# Redesigning a minibinder against a universal stress protein

The target was a universal stress protein from Bacillales, and its sequence here may represent just one domain.

Target sequence: MYKRILIAVDGSENSQRAAYHAAWLATVSPNASVTVLYVLNYDRTRTDVILDADVADLHLKRKEQIEPILDIFGKQQVKHELVIRHGEPSPTIVAYANEEQFDLVIIGSRGLNSFQEMLLGSVSHKVAKRVTAPVLIIK

The binding site combined a strand near the target's C terminus, the helix and loops leading into it, and a neighbouring surface formed by the N terminus and an early helix. The binder, a 64-residue miniprotein, laid its third strand alongside the target strand and rested its second helix on the neighbouring surface.

Starting binder sequence: MSRELRERFGIRRVVDPEGLPGYLVEDRETGEVFYVFLKSNSERELVRLVELYLEVAERERRQR

Predicted structure:
């Protein structure tokens, strides 16, 4: 069954719903564990870091965004770990998922869907196309 | 796939605008929707994932 589950998060509410699904899937899979991958894109945060000693505030914001997700796994007694990587989201997620040989990859989607078509954001599309494991995208 | 699964879940093949095939799964009881992309495009693996989701949903209901 699924033993090594990867969830890629960006701290949004979509990530929390994805984490909920990952936690429950892990509870029904024997010996399952969840790796939470949080990808930081320095280009988007570089100005905040440069201006002053806001490094502590940035770390606090990251912790506040991720802590509810980690709490989901803790409350359900799911084995989990947090992995933080720096880089562009799509290539970082794809590389990590394929190199570490996860059995299932879960991500949340912010994209709007047409009634008859699937509309994926750029990150979701590249992950679904290039990750070799099954990919579950939670709206 | 069991009768219960067919009655609870709507499953439809979908294609994104660039041609990537996948599945749209709707849980008719909760209204939740998710997409599944499989390397094999195996309907059997899809059914297995939906069966696990049903087991999860039933455990959650019992914990209410």
């Amino acid at each position: 069954m699924y033993k090594r589950i990867l969830i890629a998060v960006d701290g949004s509410e979509n990530s929390q719903r994805a984490a909920y699904h990952a936690a429950w899937l892990a509870t029904v899979s024997p010996n399952a564990s969840v790796t939470v991958l949080y990808v930081l894109n320095y280009d988007r945060t570089r100005t905040d870091v440069i201006l002053d000693a806001d490094v502590a505030d940035l770390h606090l914001k990251r912790k506040e965004q991720i802590e509810p997700i980690l709490d989901i796994f803790g409350k359900q007694q799911v084995k989990h770990e947090l992995v933080i990587r720096h880089g562009e989201p799509s290539p970082t997620i794809v590389a990590y998922a394929n190199e570490e040989q996860f059995d299932l990859v879960i991500i949340g989607s912010r994209g709007l869907n047409s009634f008859q078509e699937m509309l994926l954001g750029s990150v979701s599309h590249k992950v679904a196309k290039r990750v070799t494991a099954p990919v579950l995208i939670i709206k | 796939m069991s009768r219960e699964l067919r009655e609870r879940f709507g499953i439809r093949r979908v294609v994104d605008p660039e041609g990537l095939p996948g599945y749209l799964v709707e849980d008719r009881e909760t209204g939740e929707v998710f997409y599944v992309f499989l390397k094999s495009n195996s309907e059997r693996e899809l059914v297995r994932l939906v069966e696990l989701y049903l087991e999860v949903a039933e455990r959650e209901r019992r914990q209410r």

All structures and binding effects described here were computed, and none was measured. Each round altered the parent, meaning the best design up to that point, and was judged against it.

## Round 1: Phenylalanine in place of Leu38

With phenylalanine in place of Leu38, the design was predicted to bind better and became the parent. This binder position, in the loop after the third strand, lay against target Pro134 before and after the change. Aromatic rings often sit well against proline, which may explain the gain. Nearby, binder Val36 came into contact with target Leu136, and binder Leu49 and Tyr53 reached target Leu25, although binder Glu60 no longer rested on target Tyr20.

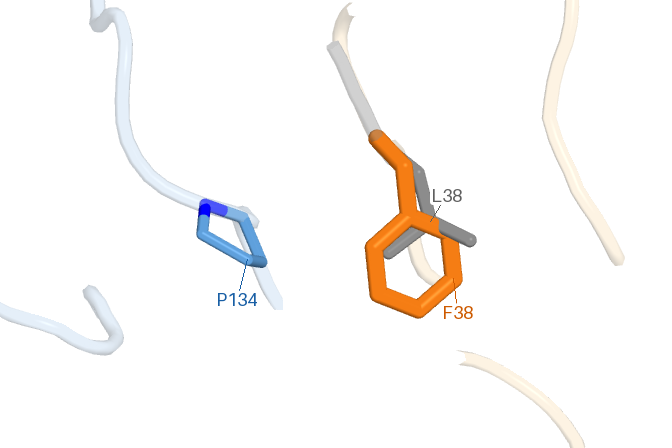
Phenylalanine in place of Leu38 beside target Pro134, with the old side chain gray, the new one orange and the target blue. Throughout, dashed lines are the polar contacts of just the one model drawn; some don't hold up in repeat predictions, and the text doesn't count them.

## Round 2: Alanine in place of Phe34

Alanine in place of Phe34 made the modelled interface deteriorate sharply, and the change was dropped. In the parent, this ring on the binder's third strand covered target Leu136 and Ile138. The variant could not be placed reliably on the target, so its contacts were unknown, but a methyl group was probably too small to cover that hydrophobic pair.

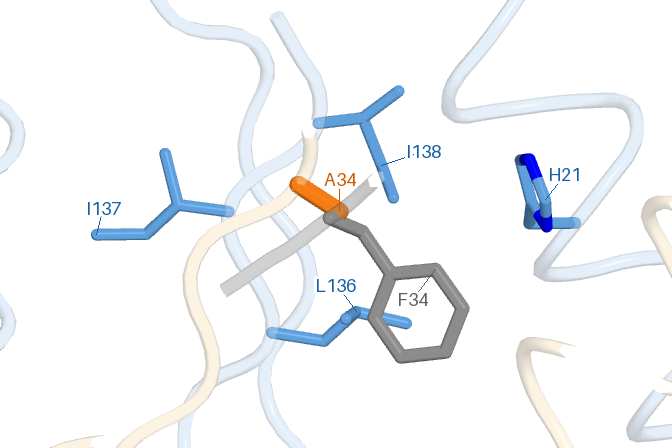
Alanine in place of Phe34, with target His21, Leu136, Ile137 and Ile138.

## Round 3: Alanine in place of Glu18, isoleucine in place of Val36

Alanine in place of Glu18 and isoleucine in place of Val36 together left predicted binding about the same, and neither was kept. Glu18, in a binder loop, had hydrogen-bonded to target His125, which alanine only grazed. On the third strand, isoleucine retained valine's contact with target Leu136 and added target Val135. The effects may have cancelled, or both may have been small.

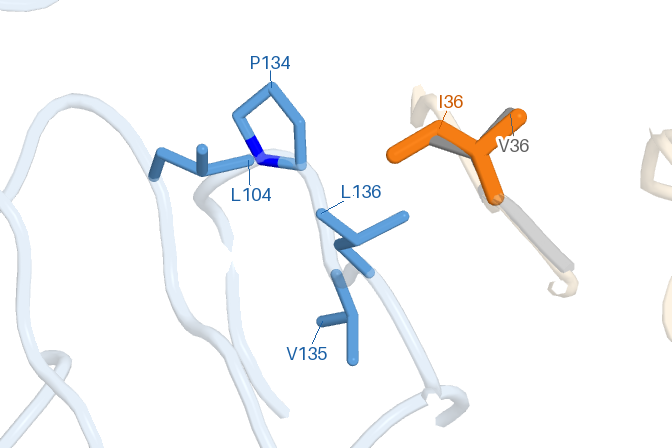
Isoleucine in place of Val36, with target Leu104, Pro134, Val135 and Leu136.

## Round 4: Tryptophan in place of Lys39, isoleucine in place of Glu55

A design with tryptophan in place of Lys39 and isoleucine in place of Glu55 was predicted to bind far worse and was discarded. The binder's loop residue Lys39 had hydrogen-bonded to the backbone of target Lys129 and leaned on target Thr132, while Glu55 in its second helix touched target Val28. No dependable arrangement emerged for the variant. Tryptophan may have fitted poorly in lysine's space, but the two changes could not be separated.

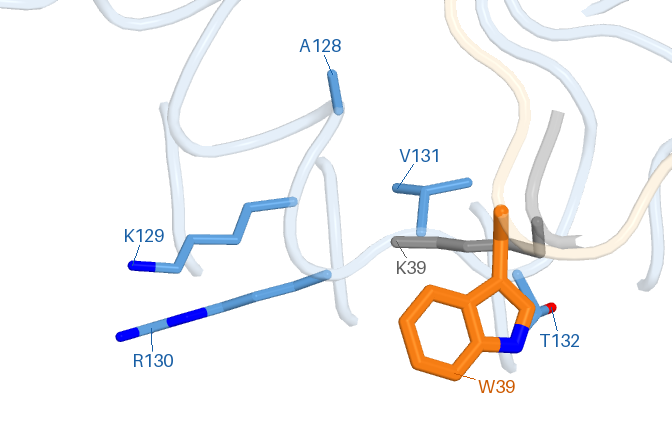
Tryptophan in place of Lys39, beside target Ala128 through Thr132.

## Round 5: Leucine in place of Lys39

With leucine in place of Lys39, the modelled interface deteriorated, so lysine stayed. Leucine still met target Thr132, but its hydrocarbon side chain could not hydrogen-bond to the backbone of target Lys129. Binder Val36 also lost touch with target Leu136. This suggested that lysine's polar tip supplied something that packing alone did not.

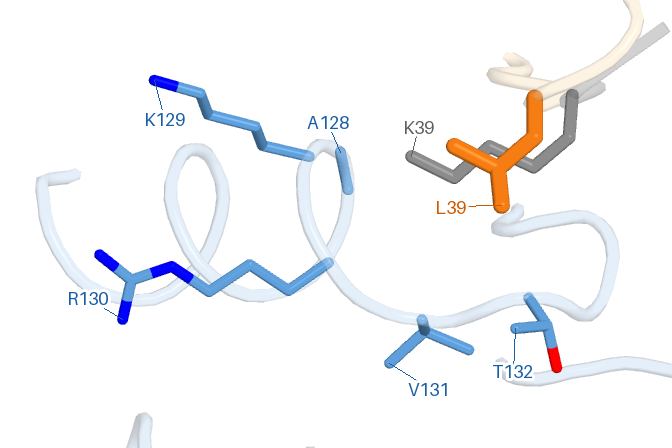
Leucine in place of Lys39, with the target stretch containing Lys129 and Thr132.

## Round 6: Lysine in place of Arg48

Lysine in place of Arg48 left the modelled interface essentially unchanged, and the parent stood. The arginine, in the binder's second helix, had only brushed target Met1, and lysine made no consistent contact. Exchanging one positive side chain for another at the rim apparently mattered little.

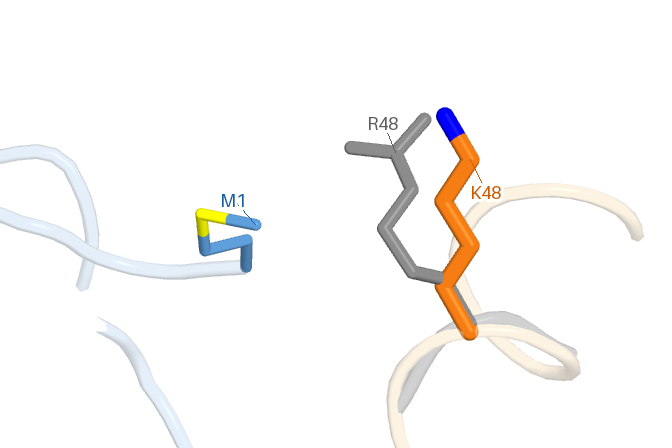
Lysine in place of Arg48, near target Met1.

## Round 7: Histidine in place of Tyr53

The binder with histidine in place of Tyr53 was predicted to bind worse and was set aside. From the second helix, both residues hydrogen-bonded to target His21 and lay against it and target Leu25. The losses appeared elsewhere: binder Glu32 gave up a hydrogen bond to target His21, and binder Leu49 parted from target Leu25. The more polar histidine may have suited this largely hydrophobic patch less well.

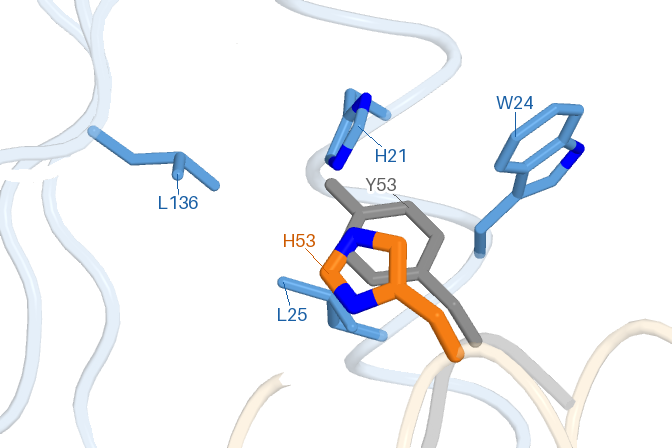
Histidine in place of Tyr53, with target His21, Trp24, Leu25 and Leu136.

## Round 8: Alanine in place of Tyr35, tyrosine in place of Phe38

Combining alanine in place of Tyr35 with tyrosine in place of Phe38 made the modelled interface deteriorate, and both were rejected. Tyr35, on the binder's third strand, had contacted target Leu112 and Met118 and shared a backbone hydrogen bond with target Ile137. Alanine merely skimmed the target strand.

The binder also shifted. Its Tyr38 sat against target Met118, Ala128 and Ile137 instead of Pro134 and paired backbones with target Val135, while binder Phe34 left target Leu136 and Ile138. New contacts elsewhere apparently did not compensate, and either change could have driven the shift.

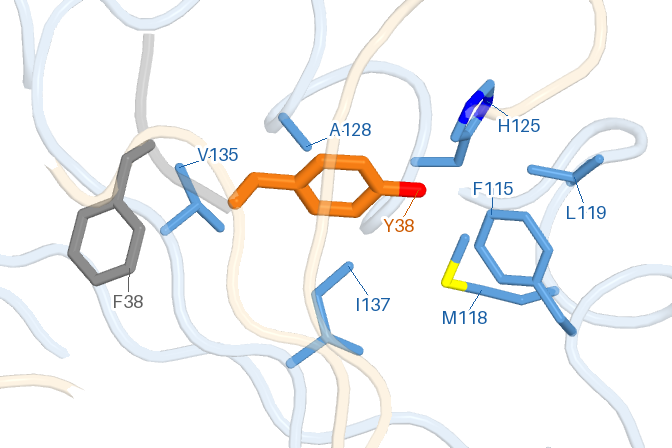
Tyrosine in place of Phe38, with target residues including Met118, Ala128, Val135 and Ile137.

## Round 9: Alanine in place of Leu49

With alanine in place of Leu49, the design was predicted to bind far worse and went no further. Leucine had reached from the binder's second helix to target Tyr2 and Leu25, whereas alanine held no lasting contact. The binder moved, separating its Phe34 from target Ile138 and its Val36 from target Leu136. Removing so much hydrophobic bulk probably unseated both the helix and the adjacent strand.

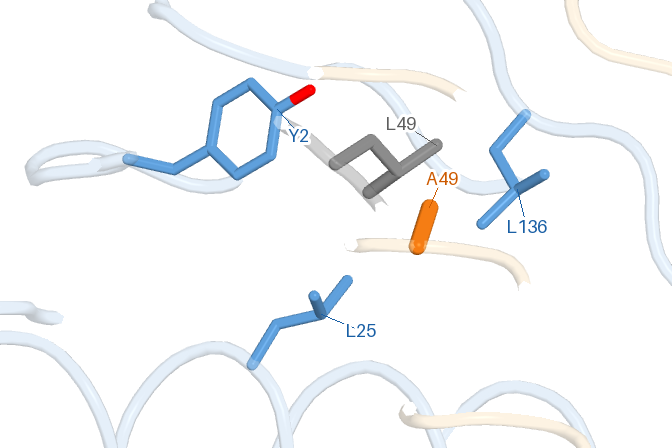
Alanine in place of Leu49, with target Tyr2, Leu25 and Leu136.

## Round 10: Alanine in place of Val56

Alanine in place of Val56 improved the modelled interface and was carried forward. Valine, in the binder's second helix, had touched target Trp24 and Val28, and alanine kept only Trp24. However, binder Tyr53 now reached target Trp24, and binder Phe34 reached target His21. The smaller side chain may have let its neighbours settle closer, and alanine generally suits a helix better than valine does.

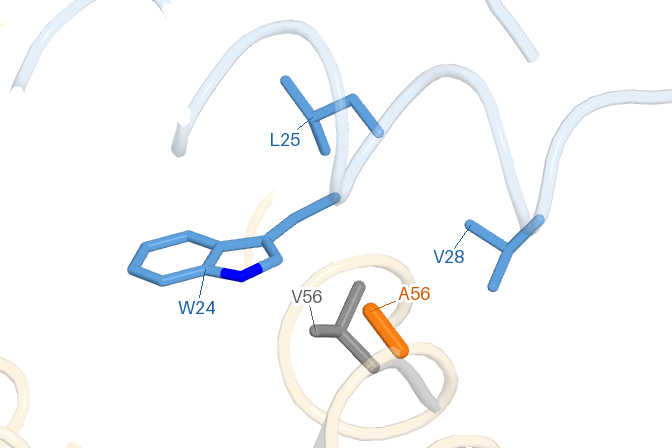
Alanine in place of Val56, with target Trp24, Leu25 and Val28.

## Round 11: Valine in place of Leu49

The modelled interface deteriorated greatly with valine in place of Leu49, so leucine remained. Valine held on to target Tyr2 but missed target Leu25. Binder Glu32 lost a salt bridge to target Arg17 and binder Phe34 left target His21, although binder Ala56 gained target Val28. In this parent, the shorter side chain seemed unable to support the surrounding packing.

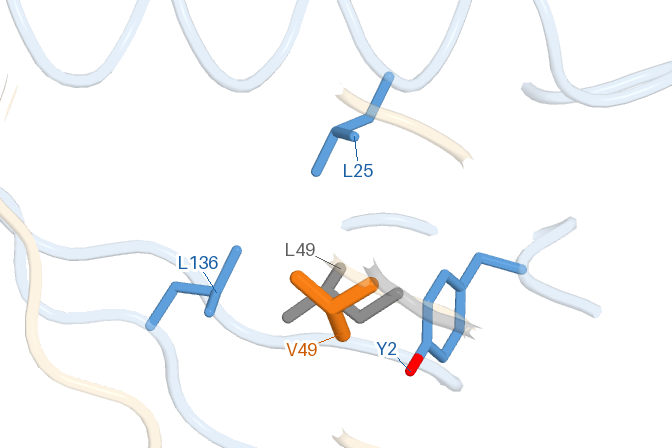
Valine in place of Leu49, with target Tyr2, Leu25 and Leu136.

## Round 12: Arginine in place of Glu60, glutamine in place of Arg64

Given arginine in place of Glu60 and glutamine in place of Arg64, the design was predicted to bind better, and both entered the parent. Late in the binder's second helix, glutamate had hardly reached target Trp24, whereas arginine lay against it. The binder's last residue had no regular target contact in either form. Arginine's flat, positive tip suits an aromatic face, making it a plausible source of the gain, though neither change was tested alone.

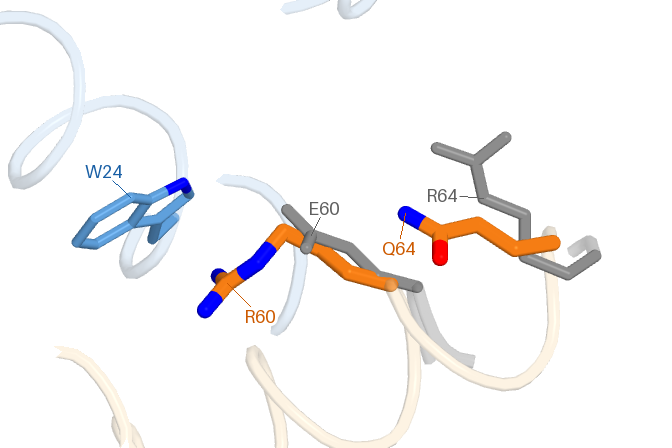
Arginine in place of Glu60 and glutamine in place of Arg64, with target Trp24.

## Round 13: Arginine in place of Glu18, tyrosine in place of Phe34

Predicted binding stayed roughly level with arginine in place of Glu18 and tyrosine in place of Phe34, and neither was adopted. Arginine touched target His125 without glutamate's hydrogen bond. Tyrosine covered target His21, Leu136 and Ile138 as phenylalanine had. Together with round 3, this suggested that the hydrogen bond from binder Glu18 was dispensable.

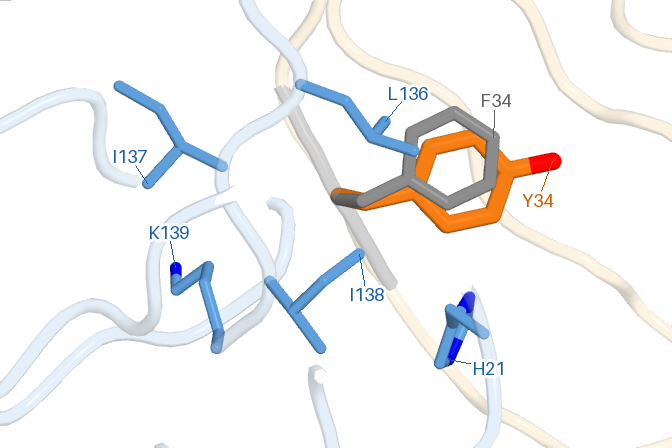
Tyrosine in place of Phe34, with target His21 and Leu136 through Lys139.

## Round 14: Arginine in place of Leu24

Arginine in place of Leu24 made no appreciable difference to predicted binding and was not retained. Neither side chain consistently reached the target from the binder's second strand, which probably explains the tolerance. Binder Glu32 stopped resting on target His21, and binder Val33 lost its backbone hydrogen bond to target Lys139, without evident cost.

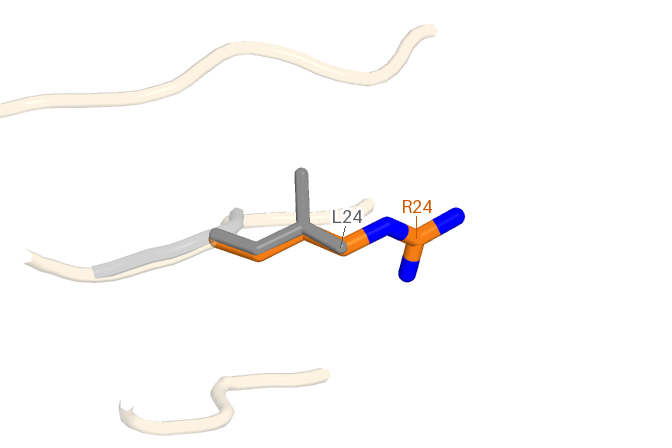
Arginine in place of Leu24, with no target residue near enough to show.

## Round 15: Leucine in place of Phe38, valine in place of Leu49

With leucine in place of Phe38 and valine in place of Leu49, the design was predicted to bind about as well as the parent, which was kept. Binder Leu38 still met target Pro134, while binder Val49 lost target Leu25 and only grazed target Tyr2, Pro134 and Leu136.

Binder Leu52 and Ala56 now covered target Leu25, and binder Arg59 met target Trp24. This repacking, in a parent altered since round 11, may have cushioned the valine. Still, the contacts did not fully explain why two previously unfavorable residues were tolerated together.

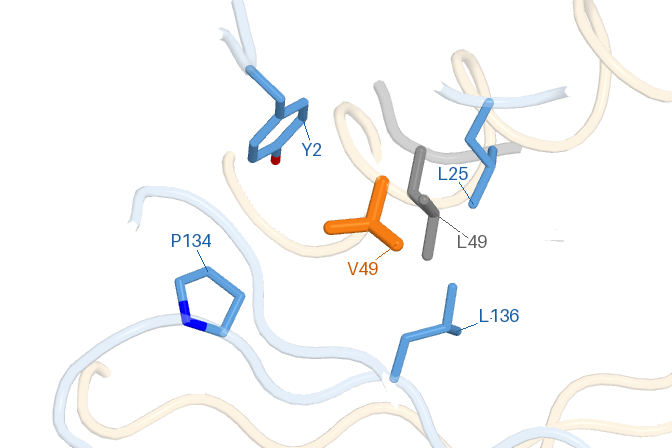
Valine in place of Leu49, with target Tyr2, Leu25, Pro134 and Leu136.

## Round 16: Tyrosine in place of Phe34

On its own, tyrosine in place of Phe34 left predicted binding much as before, so phenylalanine stayed. The ring again met target His21, Leu136 and Ile138, while the same two contacts lapsed as in round 14. Set beside the alanine result, this suggested that ring bulk mattered here and that a hydroxyl added little.

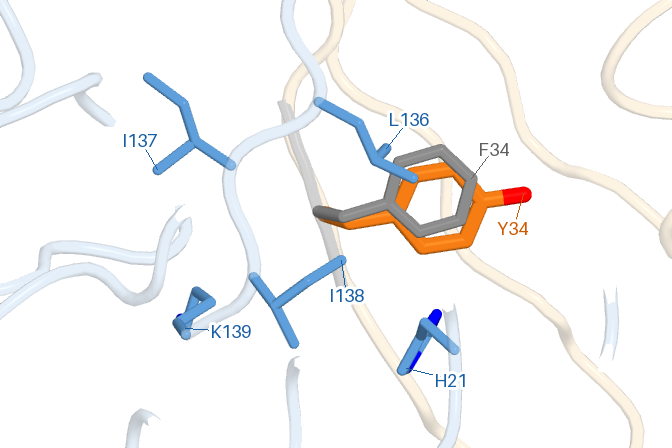
Tyrosine in place of Phe34, beside target residues including His21, Leu136 and Ile138.

## Round 17: Leucine in place of Tyr53

The modelled interface held about level with leucine in place of Tyr53, and the parent was retained. Tyrosine had hydrogen-bonded to target His21 and touched target His21, Trp24, Leu25 and Leu136. Leucine kept only Leu25, but binder Ala56 also reached that residue, and binder Arg59 gained target Trp24 and Thr27. Since histidine had preserved the hydrogen bond yet fared worse, hydrophobic character seemed more important here than that bond.

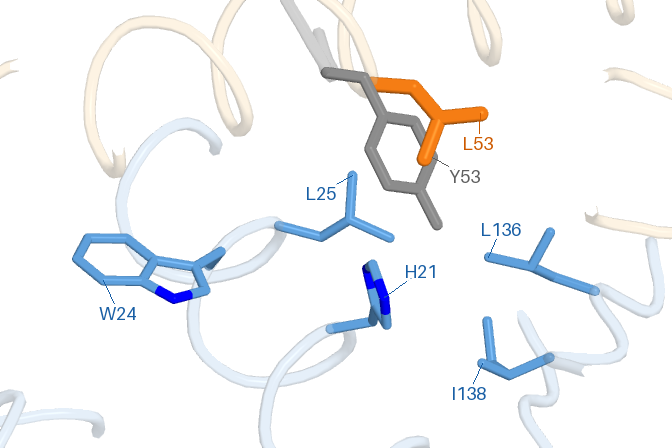
Leucine in place of Tyr53, with target His21, Trp24, Leu25, Leu136 and Ile138.

## The final design

The best design came from round 12 and was predicted to bind far better than the starting binder, with a confidently modelled interface. It carried phenylalanine in place of Leu38, alanine in place of Val56, arginine in place of Glu60 and glutamine in place of Arg64.

Final binder sequence: MSRELRERFGIRRVVDPEGLPGYLVEDRETGEVFYVFFKSNSERELVRLVELYLEAAERRRRQQ

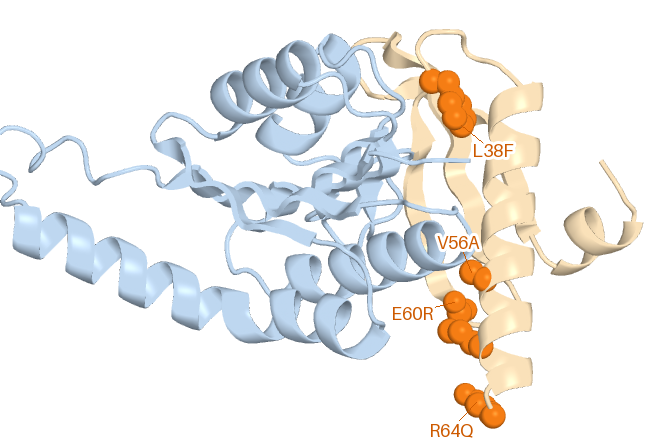
The final complex, with the target pale blue, the binder pale orange and the changed side chains as orange spheres.

## What this target wants from a binder

The predictions favored a binder strand paired with target Val135, Ile137 and Lys139, with binder Tyr35 and Phe37 covering target Met118. They preferred phenylalanine or tyrosine at binder position 34, over target Leu136 and Ile138. In the following loop, they favored phenylalanine at 38 against target Pro134, and lysine at 39 reaching the target backbone.

Along the binder helix, they favored leucine at 49 against target Tyr2 and Leu25, tyrosine or leucine at 53, and a small alanine at 56. Arginine at 60, beside target Trp24, was favored together with glutamine at 64. Binder positions 18, 24 and 48 appeared tolerant of the changes tried.

The predictions argued against alanine at binder positions 34 or 49, leucine at 39 and histidine at 53, and against the paired changes of rounds 4 and 8. Valine at 49 was risky, being very costly in one setting and tolerated in another, so a change there needs judging alongside the rest of the binder.